Interviewer: The target is a VapC toxin family PIN domain ribonuclease from Actinomycetota, and the binder is a 75-residue minibinder.
Target sequence: MESKKIILDTSAILTYFEGEEGKKTVEEFLIESASHEIELFIPFSAAIEFYYINFNSQGEETANQRFAMLMSLPVEVLKSIDEPYMIQAGRLKASYPISFADALIAAYVYLENASLVHKDPEYLTLENEINLITLPLKNKLT
Starting binder sequence: RRRFRRYFRRVFRRFFRRFRRQLRKLNASLRGSKLSRAEKIRKRQKVFKEFRRQLLPLRSIFERAEERELRRERQ

Predicted structure:
């Protein structure tokens, strides 16, 4: 039986660290990963985005601490950038109205046959290519 | 159990190792700075406070995962 594969994008990681709506959903994935019920991943590019977002909002020292915490969570960082990955990331970028950063994430989701946990509306254009688990969006009205 | 405890121990060993490395880099940076003694103390205290804030949730995740594994093994 194949184990379930879940990939967290940058916004899902931030949801956990900032305590945003949807935190409990991400927390359940972390627990399931630590109990070996699922495989839980983060793309290398999401880790990079997580770092500079925290650097800009909280400063370098907090960014370093939060990055160390991220690397201690029961997640595996996807780092491979081989020829199949390059081709799929390029294909997705060329075929859909998504950013380069989103294409880098989506390529791992496609190749791993995983489900992507996210808050970014751009991924909805990929619903026929990859499985999506959309977290609650923040209210923008005041 | 023994397999889960070894995994848990490995994770926390890595977390503490990374934390110690961060403190060493901070202390080196503060030694070369023009910050006052009080400012240096505050920067170190901020790092320790954030470390303590993160430790309990990490422990909770692994304790809850252990409970789930034990329940599955009884079946």
């Amino acid at each position: 039986m194949e184990s379930k594969k879940i990939i967290l994008d940058t916004s899902a990681i931030l949801t956990y660290f900032e305590g945003e709506e949807g935190k409990k959903t991400v927390e359940e994935f972390l627990i399931e990963s630590a109990s070996h019920e699922i495989e839980l991943f983060i793309p290398f590019s999401a880790a990079i985005e997580f770092y500079y977002i925290n650097f800009n909002s909280q400063g370098e020292e907090t960014a370093n601490q939060r990055f160390a915490m991220l690397m201690s969570l029961p997640v595996e960082v996807l780092k491979s950038i081989d020829e199949p990955y390059m081709i799929q990331a390029g294909r997705l970028k060329a075929s859909y109205p998504i950013s380069f950063a989103d294409a880098l994430i989506a390529a791992y989701v496609y190749l791993e046959n995983a489900s992507l946990v996210h808050k970014d509306p751009e991924y909805l254009t990929l619903e026929n290519e990859i499985n999506l688990i959309t977290l609650p969006l923040k209210n923008k009205l005041t | 159990r023994r397999r889960f405890r070894r995994y848990f121990r490995r994770v926390f060993r890595r977390f503490f190792r990374r934390f110690r490395r961060q403190l060493r880099k901070l202390n080196a940076s503060l030694r070369g700075s023009k910050l006052s003694r009080a400012e240096k103390i505050r920067k170190r205290q901020k790092v320790f406070k954030e470390f303590r804030r993160q430790l309990l949730p990490l422990r909770s995740i692994f304790e809850r995962a252990e409970e789930r594994e034990l329940r599955r093994e009884r079946q």
Every structure and binding outcome discussed here is computed by a model, and none has been measured in an experiment.

Interviewer: The first variant makes two swaps in the binder: V to N at position 11, on helix 1, and A to S at position 65, on helix 2. How does it fare?

Designer: It is predicted to bind far worse, so the starting design remains the baseline. V11 only grazes the target's S72, while A65 sits against I31, A34 and S35. The variant has no reliable predicted placement, so there are no new contacts to compare. Serine's added polarity may suit that largely nonpolar pocket poorly, but the pair can't separate the two effects.

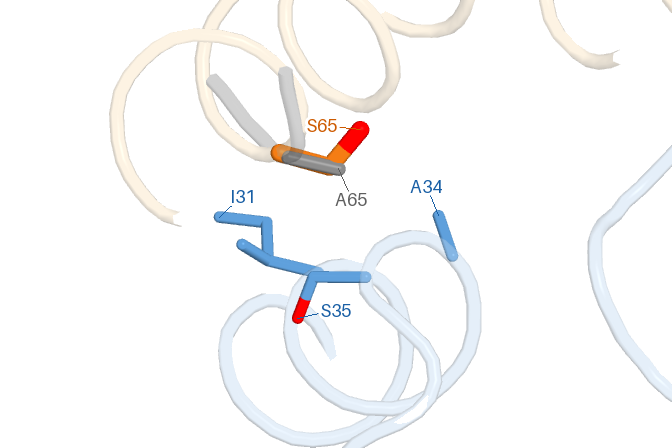
The A to S swap at binder position 65, with the old side chain gray, the new one orange, and target residues I31, A34 and S35 blue. These views use one predicted model apiece and draw its polar contacts as dashes; the text follows the consensus of the predictions, so the two can differ.

Interviewer: Next come F to H at position 62 and R to V at position 68, both on helix 2. What happens?

Designer: Again the variant is predicted to bind far worse, and neither swap is kept. In the baseline, F62 rests on the target's A34 and P74, while R68 forms salt bridges with E28, E32 and E37 and touches I31. Once more the model gives no dependable placement. Valine cannot replace arginine's charge and histidine is more polar than phenylalanine, so either swap could contribute.

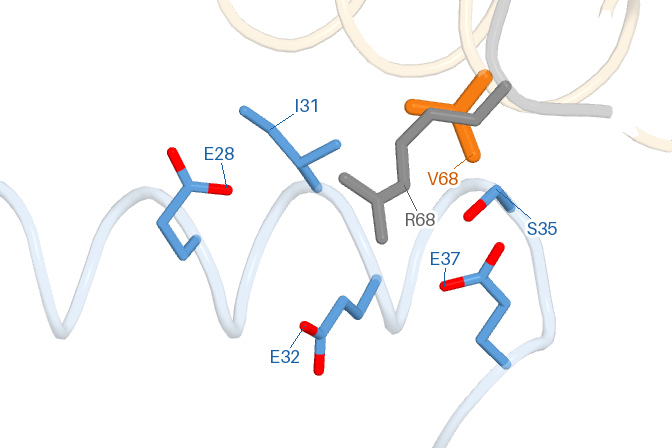
The R to V swap at binder position 68, near target residues E28, I31, E32, S35 and E37.

Interviewer: Staying on helix 2, take K to R at position 43 with V to F at position 47.

Designer: This variant is predicted to bind better, and both swaps join the baseline. R43 keeps the salt bridge K43 made with the target's E61. F47 still lies on Q65, and its backbone still hydrogen-bonds to that residue. The listed contacts therefore don't explain the gain; phenylalanine's larger surface might cover Q65 more fully, but credit stays with the pair.

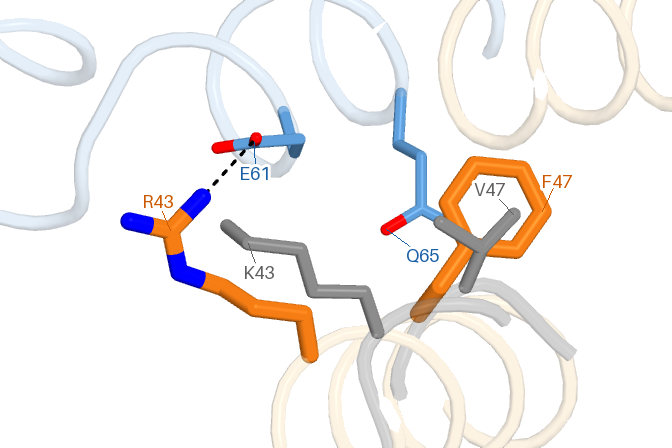
The V to F swap at binder position 47 and the K to R swap at position 43, beside target residues E61 and Q65.

Interviewer: Position 68 returns, this time alone, with R to K. Does it matter?

Designer: Hardly: predicted binding is about the same, and the baseline keeps arginine. R68 now bridges to E28 and E37 on the target and touches I31. K68 retains I31 and E37 but gives up E28. Both side chains are long and positively charged, which probably explains why they are interchangeable.

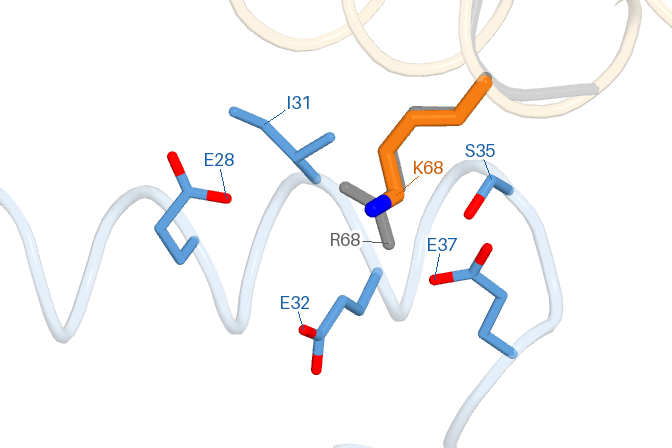
The R to K swap at binder position 68, with target residues E28, I31, E32, S35 and E37.

Interviewer: On helix 1, a single swap replaces F with M at position 19. What is the outcome?

Designer: Better predicted binding, so M19 enters the baseline. F19 merely brushes the target's Q65, whereas M19 settles against A68 and M69. There is a trade: binder residues F15 and L58 lose their contact with M69, while Q54 gains one with F17. Methionine's nonpolar side chain plausibly suits the alanine and methionine it meets.

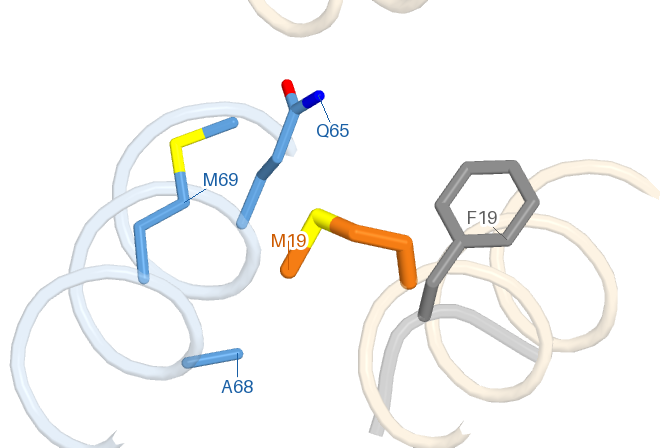
The F to M swap at binder position 19, facing target residues Q65, A68 and M69.

Interviewer: Now P to A at position 57 is combined with R to K at position 68, both on helix 2.

Designer: The combination is predicted to bind better, and both swaps carry forward. A57 makes only glancing contact with the target's Y16 and M69, little more than P57 did. K68 keeps I31 and the salt bridge with E37. F15 and L58 regain M69, though E50 loses R66. Since K68 alone made no difference earlier, A57 is the likelier contributor, perhaps because alanine suits a helix better than proline. That earlier test used an older baseline, however.

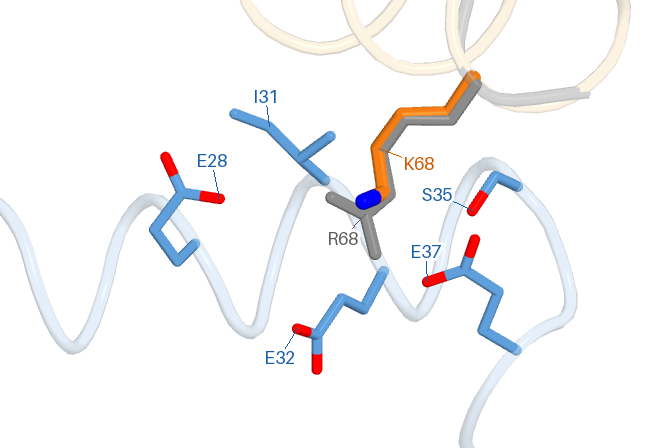
The R to K swap at binder position 68, shown with target residues E28, I31, E32, S35 and E37.

Interviewer: What about trimming I to V at position 61 on helix 2?

Designer: No real change in predicted binding, so I61 stays. It touches the target's L30, I31 and P74; V61 holds the first two and loses P74. Elsewhere, E50 regains R66 and A65 regains I31. Valine is slightly smaller but equally nonpolar, which may be why the swap is tolerated.

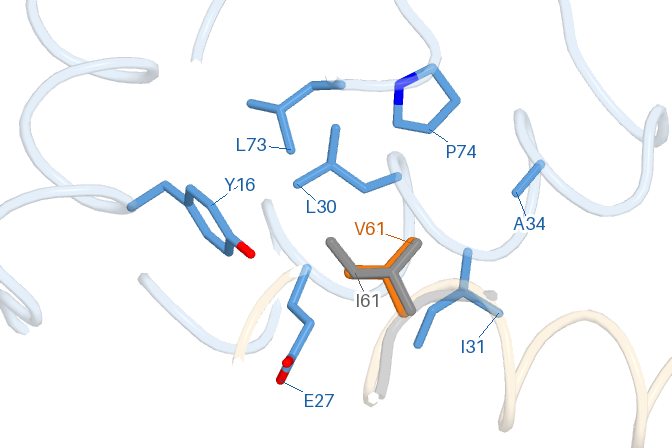
The I to V swap at binder position 61, among target residues Y16, E27, L30, I31, A34, L73 and P74.

Interviewer: The next variant pairs Q to S at position 22, on helix 1, with R to I at position 64, on helix 2.

Designer: Predicted binding holds level, and the baseline is unchanged. Q22's contact with the target's N64 shrinks to a light touch on N64 and Q65. R64 gives up salt bridges with E27 and E28, but I64 still covers I31. That nonpolar contact may offset some of the lost charge pairing.

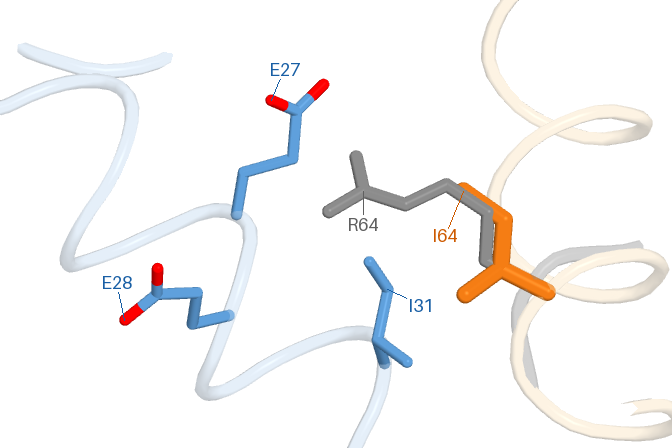
The R to I swap at binder position 64, near target residues E27, E28 and I31.

Interviewer: Back on helix 1, F becomes N at position 15. How does that go?

Designer: It is predicted to bind worse, so F15 is retained. The phenylalanine lies against the target's M69 and S72; N15 instead hydrogen-bonds to S72 and loses M69. R18 and Q22 gain hydrogen bonds to the target's backbone, yet R18 drops its one to M71, and Y7 leaves H36. A small polar side chain is probably a poor substitute for an aromatic one beside methionine.

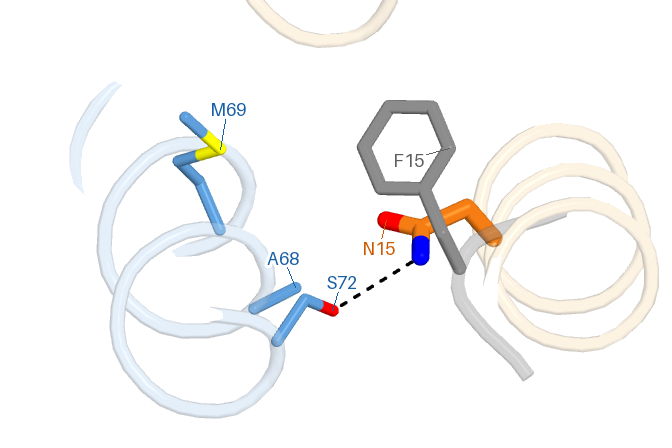
The F to N swap at binder position 15, against target residues A68, M69 and S72.

Interviewer: Two more helix 1 swaps arrive together: R to F at position 18 and L to K at position 26.

Designer: Far worse, by prediction, and neither is adopted. R18 hydrogen-bonds through its side chain to S72 and the backbone of M71, and also touches A68 and M71. F18 keeps A68, adds N64 and loses those hydrogen bonds, which its nonpolar side chain cannot make. K26, meanwhile, gains a salt bridge with E61. The lost polar contacts may dominate, but the swaps weren't separated.

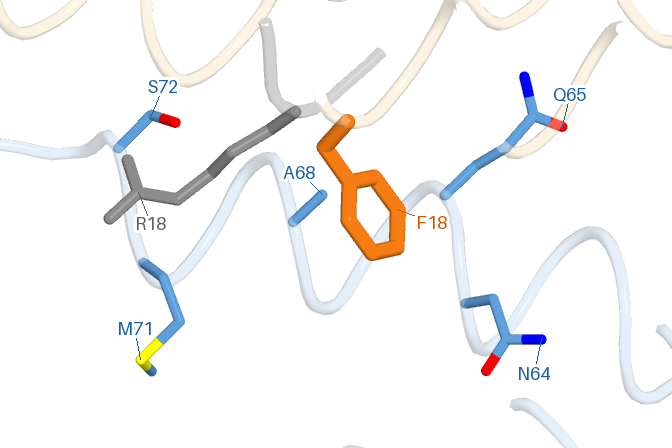
The R to F swap at binder position 18, around target residues N64, Q65, A68, M71 and S72.

Interviewer: On helix 2, neighbouring positions change: I to F at 61 and F to M at 62.

Designer: This variant, too, is predicted to bind far worse, leaving the baseline alone. F61 still reaches the target's L30, I31 and P74, as I61 does. M62, however, has no lasting contact where F62 covered A34 and P74. Losing that aromatic surface is a reasonable suspect, though the larger F61 may also disturb the fit.

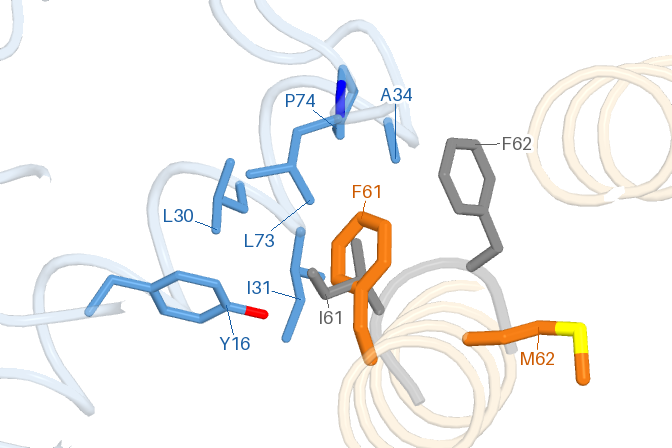
The I to F swap at binder position 61 and the F to M swap at position 62, with target residues Y16, L30, I31, A34, L73 and P74.

Interviewer: Aromatics go in on both helices next: Q to F at position 22 and I to Y at position 61.

Designer: The pair is predicted to bind worse and is left out. F22 broadens its contact from the target's N64 to include Q65 and A68, while Y61 keeps L30 and I31 but loses P74. F15 comes away from M69 and S72, and Y7 from H36. The added bulk may shift the helices, but which swap is responsible remains open.

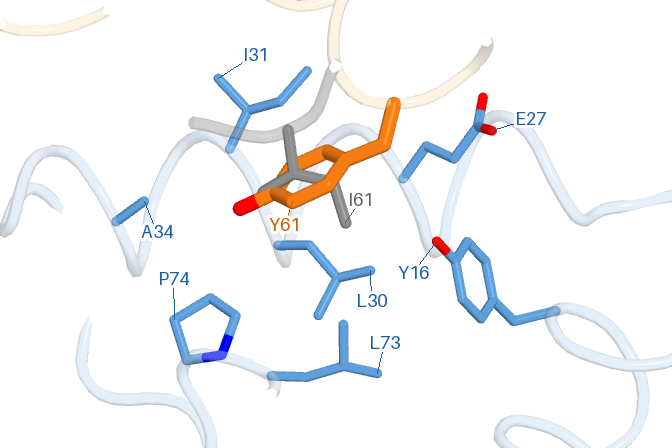
The I to Y swap at binder position 61, beside target residues Y16, E27, L30, I31, A34, L73 and P74.

Interviewer: Then F to W at position 4, on helix 1, joins E to T at position 69, on helix 2.

Designer: Predicted binding is essentially unchanged, so the baseline keeps F4 and E69. W4 takes up contact with the target's S35, just as T69 reduces its own to a graze. Y7 also gains a hydrogen bond to the backbone of A34. One larger and one smaller side chain may simply balance out.

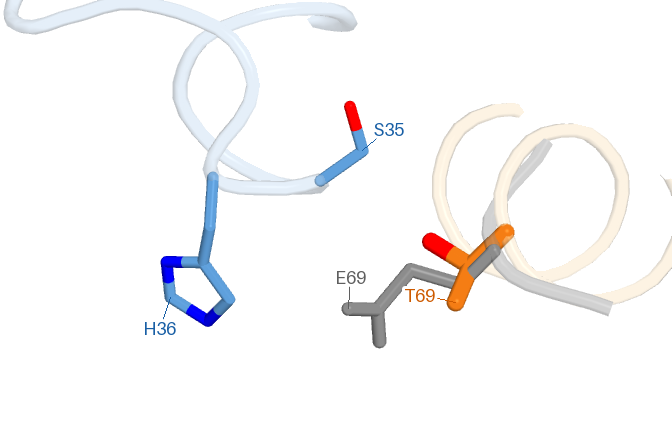
The E to T swap at binder position 69, near target residues S35 and H36.

Interviewer: V to N at position 11 reappears, now alongside E to N at position 50 on helix 2.

Designer: This one comes out about even in predicted binding, and neither swap is taken up. N11 has no steady contact, but V11 only skimmed the target's S72. N50 loses the salt bridge with R66 and barely meets T62 and Q65. Neutral asparagine cannot replace glutamate's charge, so that bridge seems to add little here.

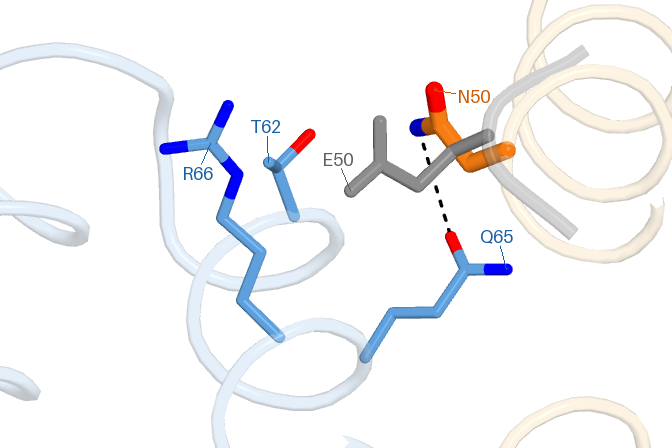
The E to N swap at binder position 50, with target residues T62, Q65 and R66.

Interviewer: Position 15 is tested again, F to L, together with R to P at position 43.

Designer: Worse predicted binding, and the baseline stands. L15 only skims the target's A68 and S72, where F15 sits firmly on M69 and S72. P43 loses the salt bridge with E61, having no charge to offer. Both losses could matter, and this variant can't divide them.

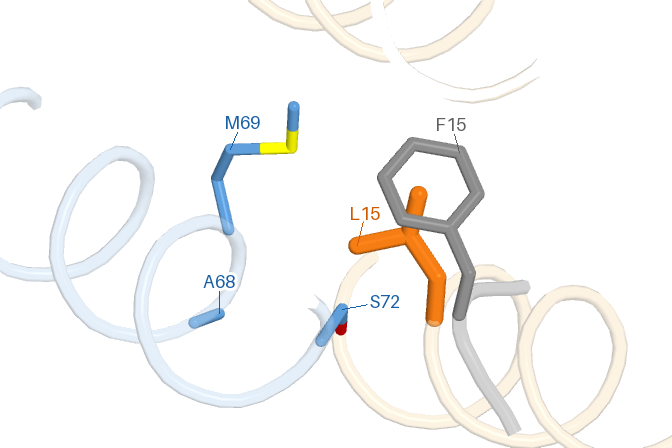
The F to L swap at binder position 15, facing target residues A68, M69 and S72.

Interviewer: What if K becomes N at position 68 on helix 2?

Designer: Nothing much changes in predicted binding; K68 remains. Lysine touches the target's I31 and bridges to E37, whereas N68 only hydrogen-bonds to E37. That polar link may compensate for the missing charge.

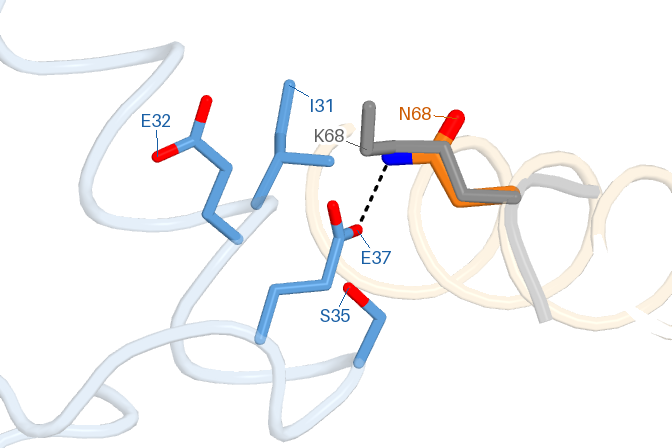
The K to N swap at binder position 68, around target residues I31, E32, S35 and E37.

Interviewer: Two helix 2 side chains shrink next: F to A at position 51 and A to G at position 65.

Designer: The variant is predicted to bind worse, so both originals stay. A51 brushes the target's Q65 much as F51 did. G65, lacking a side chain, is reduced to faint contact with I31, A34 and S35. F15 also loses M69, and I61 loses I31. The missing methyl group at 65 may loosen the fit, though F51A could contribute.

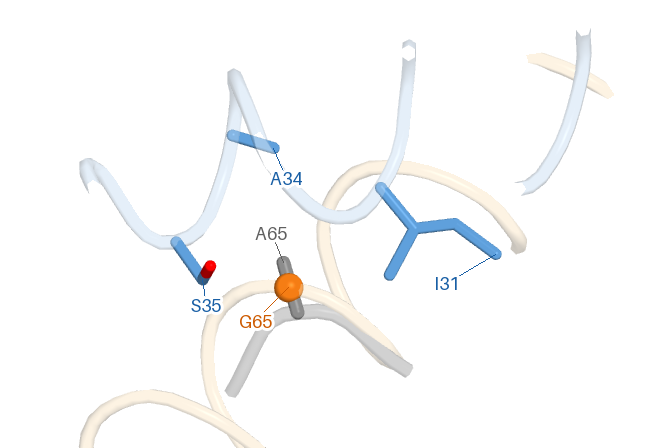
The A to G swap at binder position 65, against target residues I31, A34 and S35.

Interviewer: And R to Y at position 53, also on helix 2?

Designer: Predicted binding is about the same, so R53 stays. It sits near the target's R66, a pairing of like charges. Y53 avoids that and hydrogen-bonds to K23, but the apparent improvement in contacts brings no predicted gain.

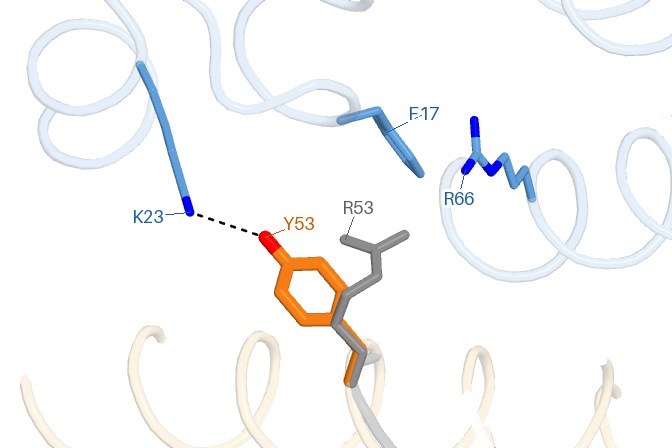
The R to Y swap at binder position 53, near target residues F17, K23 and R66.

Interviewer: Which design stands at the end?

Designer: The baseline carrying M19, R43, F47, A57 and K68, which is predicted to bind far better than the starting design.
Final binder sequence: RRRFRRYFRRVFRRFFRRMRRQLRKLNASLRGSKLSRAEKIRRRQKFFKEFRRQLLALRSIFERAEEKELRRERQ

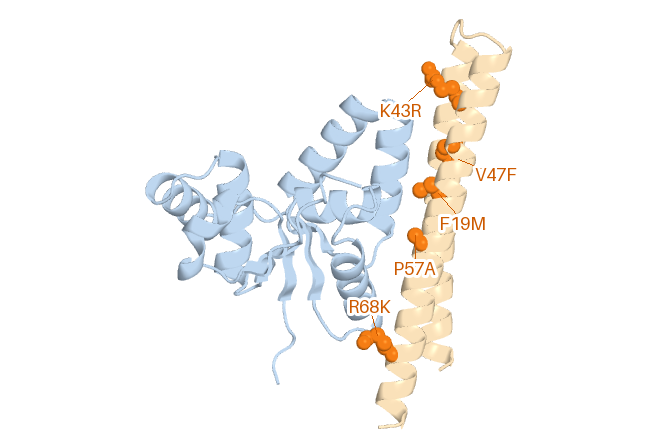
The whole final complex, with the target pale blue, the binder pale orange, and the side chains that differ from the start shown as orange spheres.

Interviewer: So what does this target want from a binder?

Designer: The predictions favor a nonpolar core across both helices. Position 15 wants a large aromatic against M69 and S72: asparagine alone is worse, and leucine falls short in a pair. Position 19 favors methionine over phenylalanine. At 61, isoleucine or valine serves L30 and I31, while F and Y appear only in losing pairs. Phenylalanine at 62 covers A34 and P74; H and M both accompany large losses, though never alone. Alanine looks best at 65, since serine and glycine each feature in losing pairs.

Polar contacts are more selective. R18 appears worth keeping for its hydrogen bonds near M71 and S72, although its only test was paired. R43 with F47 helps as a pair beside E61 and Q65. By contrast, position 68 accepts R, K or N, and the salt bridges from 50 and 64 look dispensable in the variants tried.

What to avoid, then, is polarity at 15, giving up the aromatic at 62, or counting on an extra salt bridge to rescue a disturbed core. Y7, L58 and R72 also touch the target in the final model, but no variant changes them, so their importance remains untested.